Nanobody replacements against a DUF4760 domain-containing protein

The target is a DUF4760 domain-containing protein from Ornithinimicrobium.

Target sequence: MVLGMLLTMEWIDGVLTFVNLGLAGLVGYVASGRRARQSEARAARSAAVTELRVALRALRDVARRWGRSPGVLDEDVRAAVTEWDQVLELHRHRLPHEMSAALRSVRSAAGEVFGISVLAYVLPQFEEAPLVERDETWQDLLVEYVGYVLAHLGRWGDGDHRAGSDVLDFDRWRQRRSAACGEAS

Starting nanobody, numbered sequentially like the target: QVQLVESGGGVVQPGRSLRLSCAASGSISSFDHSGWYRQAPGKQRELVASIFSRSGGPNYADSVKGRFTISRDNSKNTMYLQMNSLKPEDTAVYYCYALNMVDSDSDGDEADLYWGQGTQVTVSS

Here is the predicted structure of the unmutated complex.
Amino acid sequence: MVLGMLLTMEWIDGVLTFVNLGLAGLVGYVASGRRARQSEARAARSAAVTELRVALRALRDVARRWGRSPGVLDEDVRAAVTEWDQVLELHRHRLPHEMSAALRSVRSAAGEVFGISVLAYVLPQFEEAPLVERDETWQDLLVEYVGYVLAHLGRWGDGDHRAGSDVLDFDRWRQRRSAACGEAS
Amino acid sequence: QVQLVESGGGVVQPGRSLRLSCAASGSISSFDHSGWYRQAPGKQRELVASIFSRSGGPNYADSVKGRFTISRDNSKNTMYLQMNSLKPEDTAVYYCYALNMVDSDSDGDEADLYWGQGTQVTVSS
């Protein structure tokens, strides 16, 4: 009777020791997995900022040169916007709300400046639409706005959290720009 | 959700005119781009005319340039297609569309594209 109870207690202690070692291993595994996911998330954000800035600089260069000397081909315009669409779609969910909205508004502004067919990556039904007649005023607004967004994205990437929340989309930026310059419509 | 309703289609003789209307339920003022597509029997849809909300500059397919005029009245949430000098090859179902390139905060696509149900235009002698 007592020996059987002692053997049962030793089995219980062995099971509790095994469970505790298993729980300690599980806690270490979970903590290791959490740190790996956090490091991967930071690397993904850094890559997102880098890729977004590269694509935006390429888009700004094309927008600046379109219809000018030395110019770019219509194919170069479509390629730059297509690259922007791909990079934006891949990364936009990693950004603060206002930054994501500003970056999406660059897509809309490019469609307006160049024509809807530059957005054929996300809107394939418009692939055959012609480019619009160039409007130098709208072209220059796009170039300036991309520069504005590039500056905010760079500041946010450098740790300025306000740059990610005080960035304006294209419409609000134009309104503020117009008011600061005293332009009447 | 935005709904688009076309009206003004019908049967007319060559050389006559029609005016199509596209009334939006909800706010049309937030759309970046809108216009008209058409589809003839056995053919793919083709862009007829479009207009951007900010610049207001219209764009036309070559086949309709000089004959058709697109316009918007944002106060009435309505877009129009004035079709003059109609030809038999203009016979099609005409669809209006509206496009917003800025999506909501959902996990959806960057663009919201809405189509009307279509209105029939028949040009026959």

All structures and binding changes here are computer predictions, not laboratory measurements.

1. What happens with glycine in place of both His33 and Leu99, and asparagine in place of Ala111, in the binder? The step is predicted to be very harmful, with no reliable binding position. His33 and Leu99 originally rest against the target's Ile116, Leu99 also meets its Leu123, and Ala111 grazes that leucine. Stripping side chains from this hydrophobic patch may be the cause, though no replacement is isolated. The starting design stays.

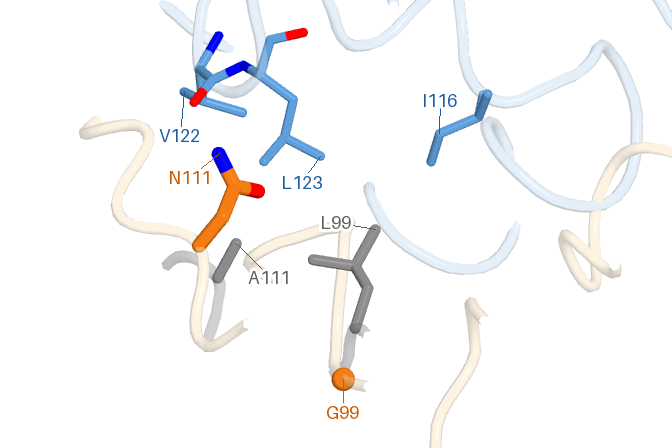
Binder Asn111 and Gly99 on the earlier pose near target Ile116, Val122 and Leu123, with old side chains gray, new ones orange and target residues blue. Here and below, any dashes link polar atoms that lie close in one sampled model; the text follows the consensus of the predictions, so the two can differ.

2. How does the binder fare with leucine in place of Ser55 in CDR2? This is predicted to be very harmful, and the complex becomes uncertain. Serine hydrogen-bonds to the target's Glu112 through both backbone and side chain, and lies against its Trp138. Leucine is larger and lacks the hydroxyl, so it probably suits this polar niche poorly. It is dropped.

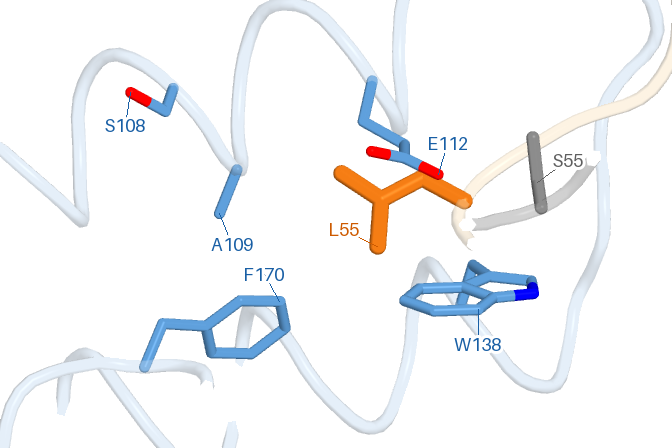
Leucine at binder position 55, on the earlier pose near target Glu112 and Trp138.

3. What about arginine in place of the binder's Gly57? It is predicted to be helpful. Glycine has no lasting contact, whereas arginine hydrogen-bonds to the backbone of the target's Glu112 and Glu133, lies against Trp138 and forms a salt bridge with Asp135. A long, positive side chain seems well matched to this acidic area. The variant becomes the best design so far.

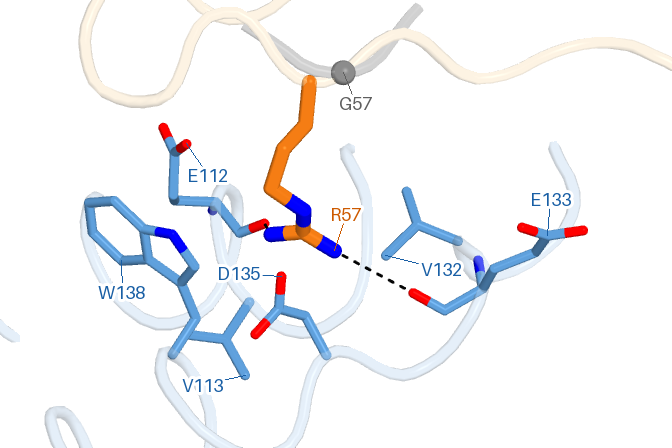
Arginine at binder position 57, with target Glu112, Glu133, Asp135 and Trp138.

4. What follows from asparagine in place of Ser55 and arginine in place of Ser104 in the binder? The pair is predicted to be harmful and is set aside. Asparagine still touches the target's Trp138 but loses serine's hydrogen bonds to Glu112. The new arginine gains a backbone hydrogen bond to the target's Arg92, while binder Ser106 loses its own. The missing Glu112 bonds are the likelier cause, in keeping with step 2.

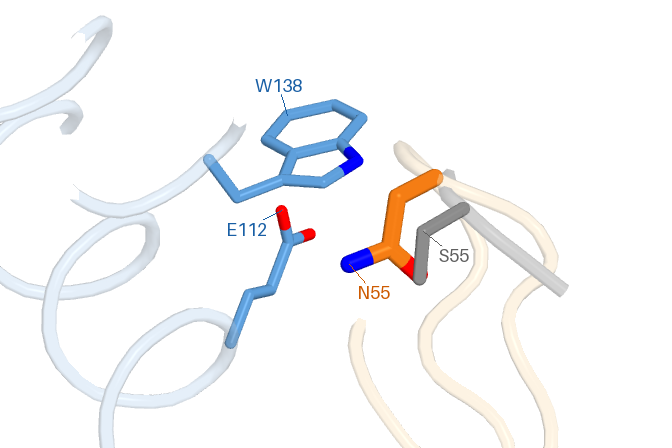
Asparagine at binder position 55, with target Glu112 and Trp138.

5. What does glutamate in place of Leu113 do in the binder's CDR3? The replacement is predicted to be harmful. Leucine rests against the target's Gln125 and Phe126, and glutamate trades this for a hydrogen bond to Gln125. A charge beside the aromatic ring may cost more than that bond returns. Leucine stays.

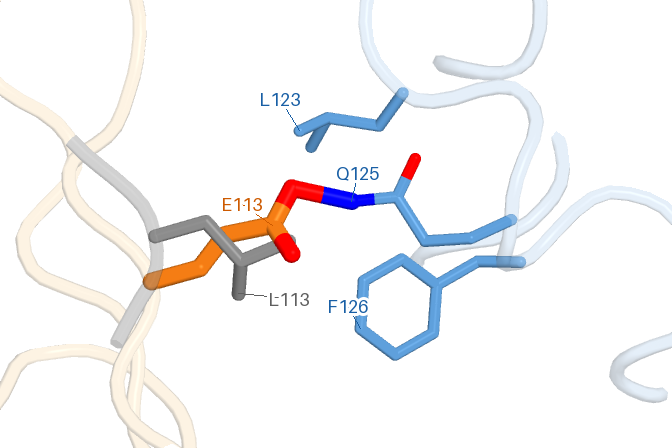
Glutamate at binder position 113, with target Leu123, Gln125 and Phe126.

6. How do leucine in place of Phe52, tyrosine in place of Arg54 and asparagine in place of Asp105 affect the binder? Together they are predicted to be very harmful, leaving no dependable complex, and none is kept. Phe52 normally covers the target's Gly111 and Glu112, Arg54 forms salt bridges with its Glu112 and Asp171, and Asp105 only brushes its His97. The CDR2 losses probably matter most, but their shares cannot be separated.

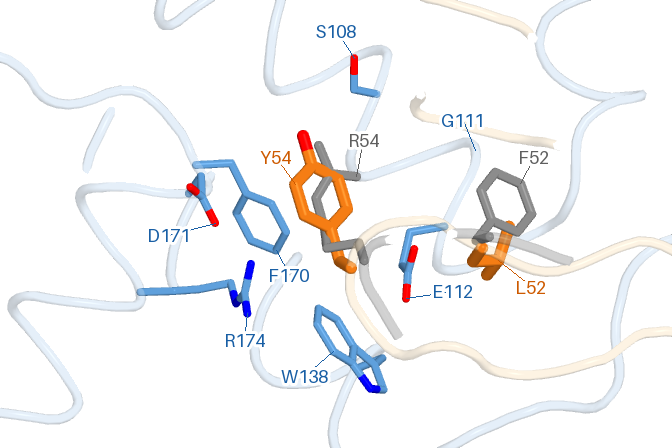
Binder Tyr54 and Leu52, with target Gly111, Glu112, Trp138, Phe170 and Asp171.

7. What if the binder carries phenylalanine in place of Ser55, isoleucine in place of Tyr97 and leucine in place of Asp105? The prediction is strongly harmful, with no trustworthy placement on the target. The step removes the hydroxyl that bonds to the target's Glu112 and the ring that meets its Phe126. Bulk at position 55 could be enough to explain this, although the other replacements may contribute. All are discarded.

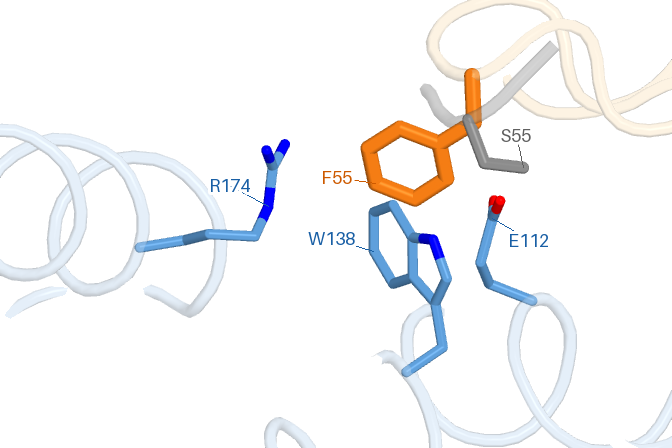
Phenylalanine at binder position 55, on the earlier pose near target Glu112, Trp138 and Arg174.

8. What comes of asparagine in place of Arg54 and proline in place of Arg57 in the binder? This is predicted to be very harmful, and the binding position is again unresolved. Between them, the arginines pair with the target's Glu112, Asp171 and Asp135. Neutral, shorter residues cannot supply those salt bridges, and proline may also distort the loop. Both arginines remain.

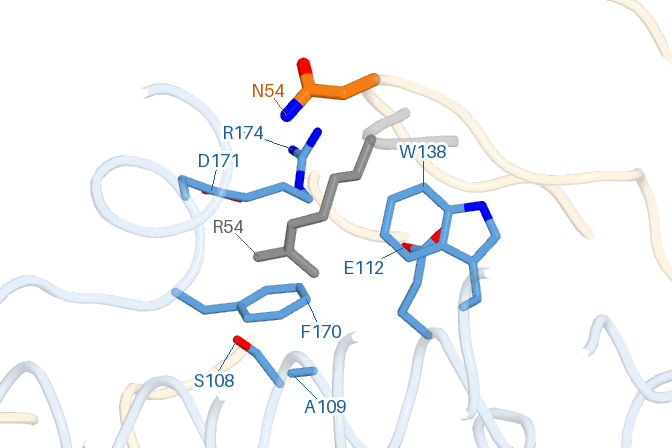
Asparagine at binder position 54, on the earlier pose near target Glu112, Trp138, Phe170 and Asp171.

9. Does glycine in place of the binder's Ser106 make a difference? It is predicted to be harmless, with no real gain. Serine's backbone hydrogen bond to the target's Arg92 disappears, and glycine finds no stable partner, which suggests that this bond is dispensable. The best design so far is unchanged.

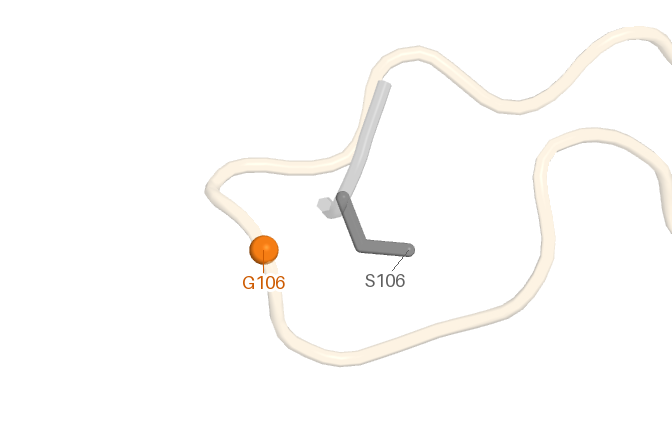
Glycine at binder position 106, with no target residue near enough to draw.

10. What is the effect of asparagine in place of Asp105 and threonine in place of Leu113 in the binder? The step is predicted to be harmless, and is not carried forward. Position 105 loses a faint contact with the target's His97. Threonine, like glutamate earlier, gives up contact with the target's Phe126 and hydrogen-bonds to Gln125. That hints that glutamate's charge, more than the loss of leucine, hurt in step 5.

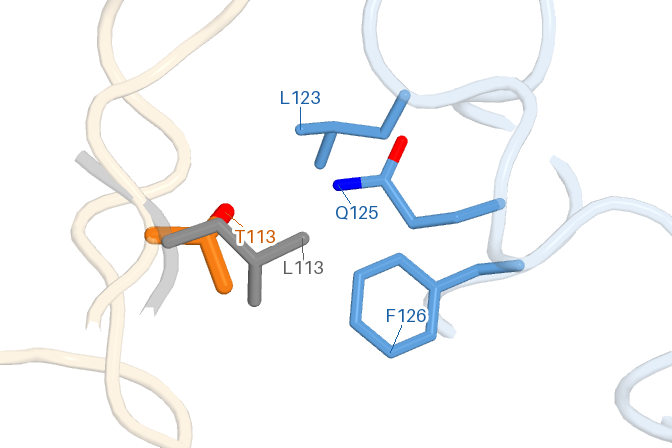
Threonine at binder position 113, with target Leu123, Gln125 and Phe126.

11. How does the binder respond to arginine in place of Asp105, glutamate in place of Asp107 and tyrosine in place of Gly108? The combination is predicted to be harmless but no better, and is left behind. Arginine makes no lasting contact, glutamate preserves a backbone hydrogen bond to the target's Arg92, and tyrosine loses glycine's bond to that residue. This stretch of CDR3 appears tolerant of very different side chains.

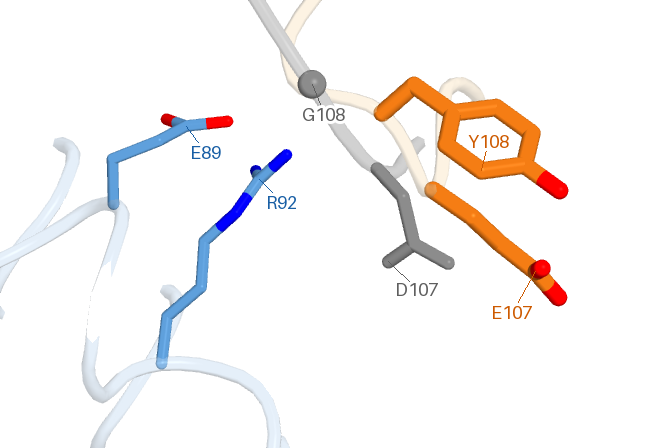
Binder Tyr108 and Glu107, with target Glu89 and Arg92.

12. What about phenylalanine in place of His33, with glycine in place of both Val102 and Asp109, in the binder? These are predicted to be helpful and make the new best design so far. Histidine meets only the target's Ile116, while phenylalanine also spreads over Ser108, Gly111 and Glu112. Binder Gly102 gains a backbone hydrogen bond to the target's Arg104, and Gly109 removes a negative charge near the target's Glu89. Broader packing, loop flexibility and reduced repulsion may all contribute.

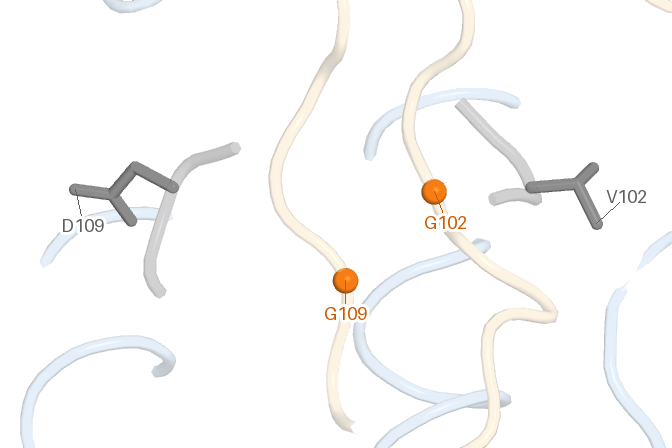
Glycines at binder positions 109 and 102, with the old binder laid onto the new pose and no target residue near enough to draw.

13. What happens with leucine in place of Met101, aspartate in place of Gly109 and tyrosine in place of Asp112 in the binder? The step is predicted to be very harmful and is dropped. Leucine keeps methionine's contacts with the target's Ser108 and Leu119 and adds a backbone hydrogen bond to Arg107. Aspartate forms salt bridges with the target's Arg92 and Arg104, while tyrosine makes no lasting contact. Binder Phe33, Arg45 and Arg54 lose some packing, but the contacts do not explain so large a decline.

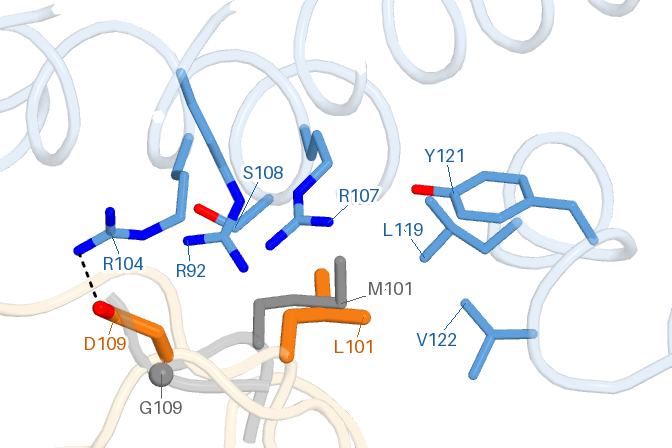
Binder Leu101 and Asp109, with target Arg92, Arg104, Arg107, Ser108 and Leu119.

14. What results from lysine in place of Pro58 and tyrosine in place of Asp112 in the binder? The pair is predicted to be helpful and enters the best design so far. Neither position holds a steady contact before or after, so the contacts offer no direct explanation. Loop shape or overall charge may be involved. Tyr112 also appears in step 13, so it is unlikely to account for that decline alone.

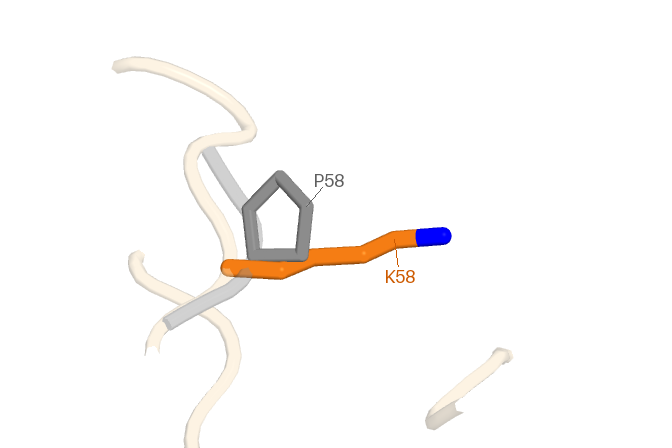
Lysine at binder position 58, with no target residue near enough to draw.

15. How do leucine in place of Gly108 and phenylalanine in place of Leu113 work out for the binder? They are predicted to be harmless, without improvement. Position 108 loses its backbone hydrogen bond to the target's Arg92, while phenylalanine keeps the contact with the target's Leu123 and adds Phe126. The changes may cancel, or both may matter little. Neither is adopted.

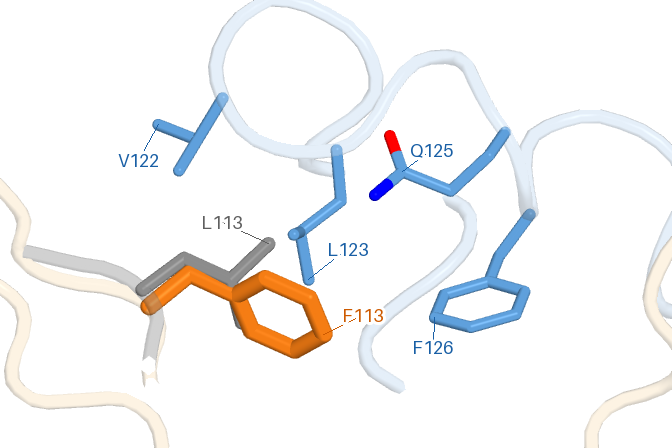
Phenylalanine at binder position 113, with target Val122, Leu123, Gln125 and Phe126.

16. What if the binder has leucine in place of Asp32 and tyrosine in place of Phe52? This is predicted to be harmful and is not kept. Position 32 stays marginal, grazing the target's Ser108 instead of Glu112, and tyrosine meets the target's Glu112, Gly115 and Val132 just as phenylalanine does. Binder Asp103 loses contacts with the target's Arg104 and Ser105, but others appear elsewhere, so the cause is unclear.

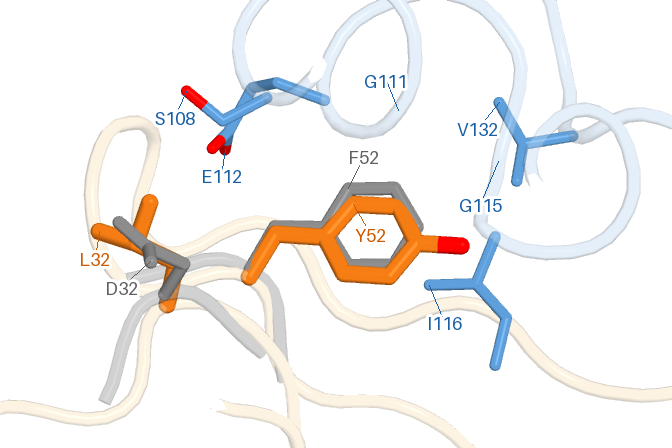
Binder Tyr52 and Leu32, with target Ser108, Glu112, Gly115 and Val132.

17. What comes of tryptophan in place of both Ser55 and Glu110, with aspartate in place of Arg57, in the binder? The step is predicted to be very harmful, yielding no credible complex, and is discarded. Ser55's hydroxyl, bonded to the target's Glu112, is gone, as are the salt bridges from Arg57 to the target's Asp135 and from Glu110 to its Arg92. Crowding at position 55 and a negative charge facing acidic residues are both plausible causes.

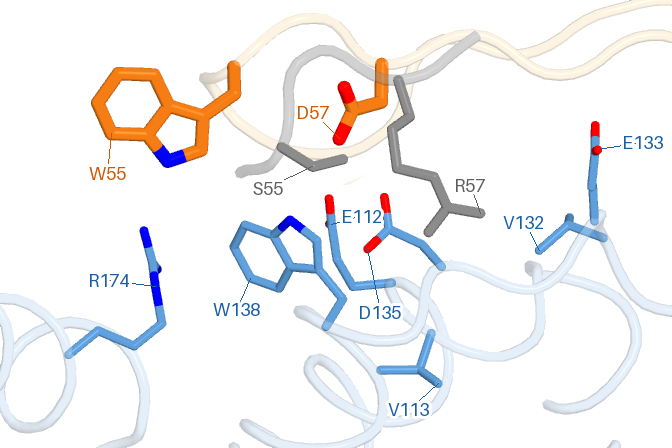
Binder Asp57 and Trp55, on the earlier pose near target Glu112, Glu133, Asp135 and Trp138.

18. What do threonine in place of Ser50 and asparagine in place of Asp105 do for the binder? They are predicted to be harmless and bring no advantage, so neither is kept. Threonine skims the target's Ile116 as serine does. Asparagine turns a slight touch on the target's His97 into closer contact and a backbone hydrogen bond, which apparently adds little.

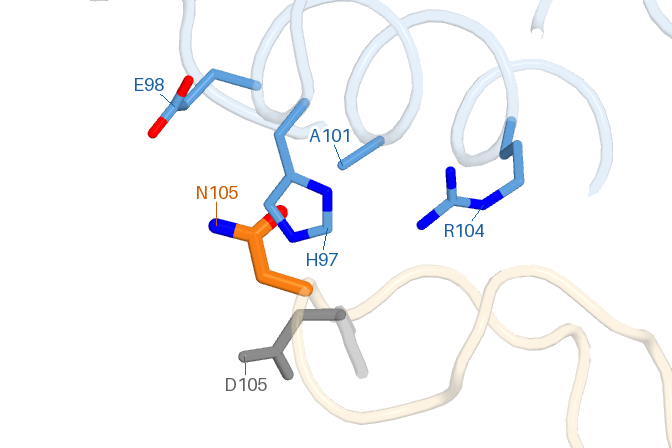
Asparagine at binder position 105, with target His97, Ala101 and Arg104.

The best design overall comes from step 14 and carries Phe33, Arg57, Lys58, Gly102, Gly109 and Tyr112. It is predicted to bind far better than the starting nanobody, with a confidently modelled interface.

Final sequence: QVQLVESGGGVVQPGRSLRLSCAASGSISSFDFSGWYRQAPGKQRELVASIFSRSGRKNYADSVKGRFTISRDNSKNTMYLQMNSLKPEDTAVYYCYALNMGDSDSDGGEAYLYWGQGTQVTVSS

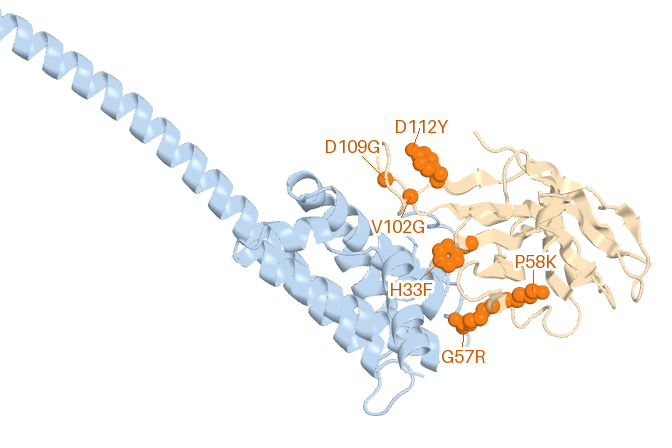
The final complex, with the target pale blue, the binder pale orange and side chains that differ from the start as orange spheres.

The predictions favor a CDR2 that complements the target's acidic residues: arginine at binder position 54 for Asp171, a small hydroxyl-bearing serine at 55 for Glu112, and arginine at 57 for Asp135. The best designs also cover the target's surface from Gly111 to Val132 with aromatic and hydrophobic side chains, notably binder Phe33, Leu47, Phe52, Tyr97, Leu99 and Met101, though these are never varied alone. In CDR3, Glu110 pairs with the target's Arg92, positions 105 to 108 are forgiving, and position 113 accepts varied uncharged residues. The predictions argue against larger residues at 55, removing the CDR2 arginines, glycines at 33 and 99 together, and glutamate at 113.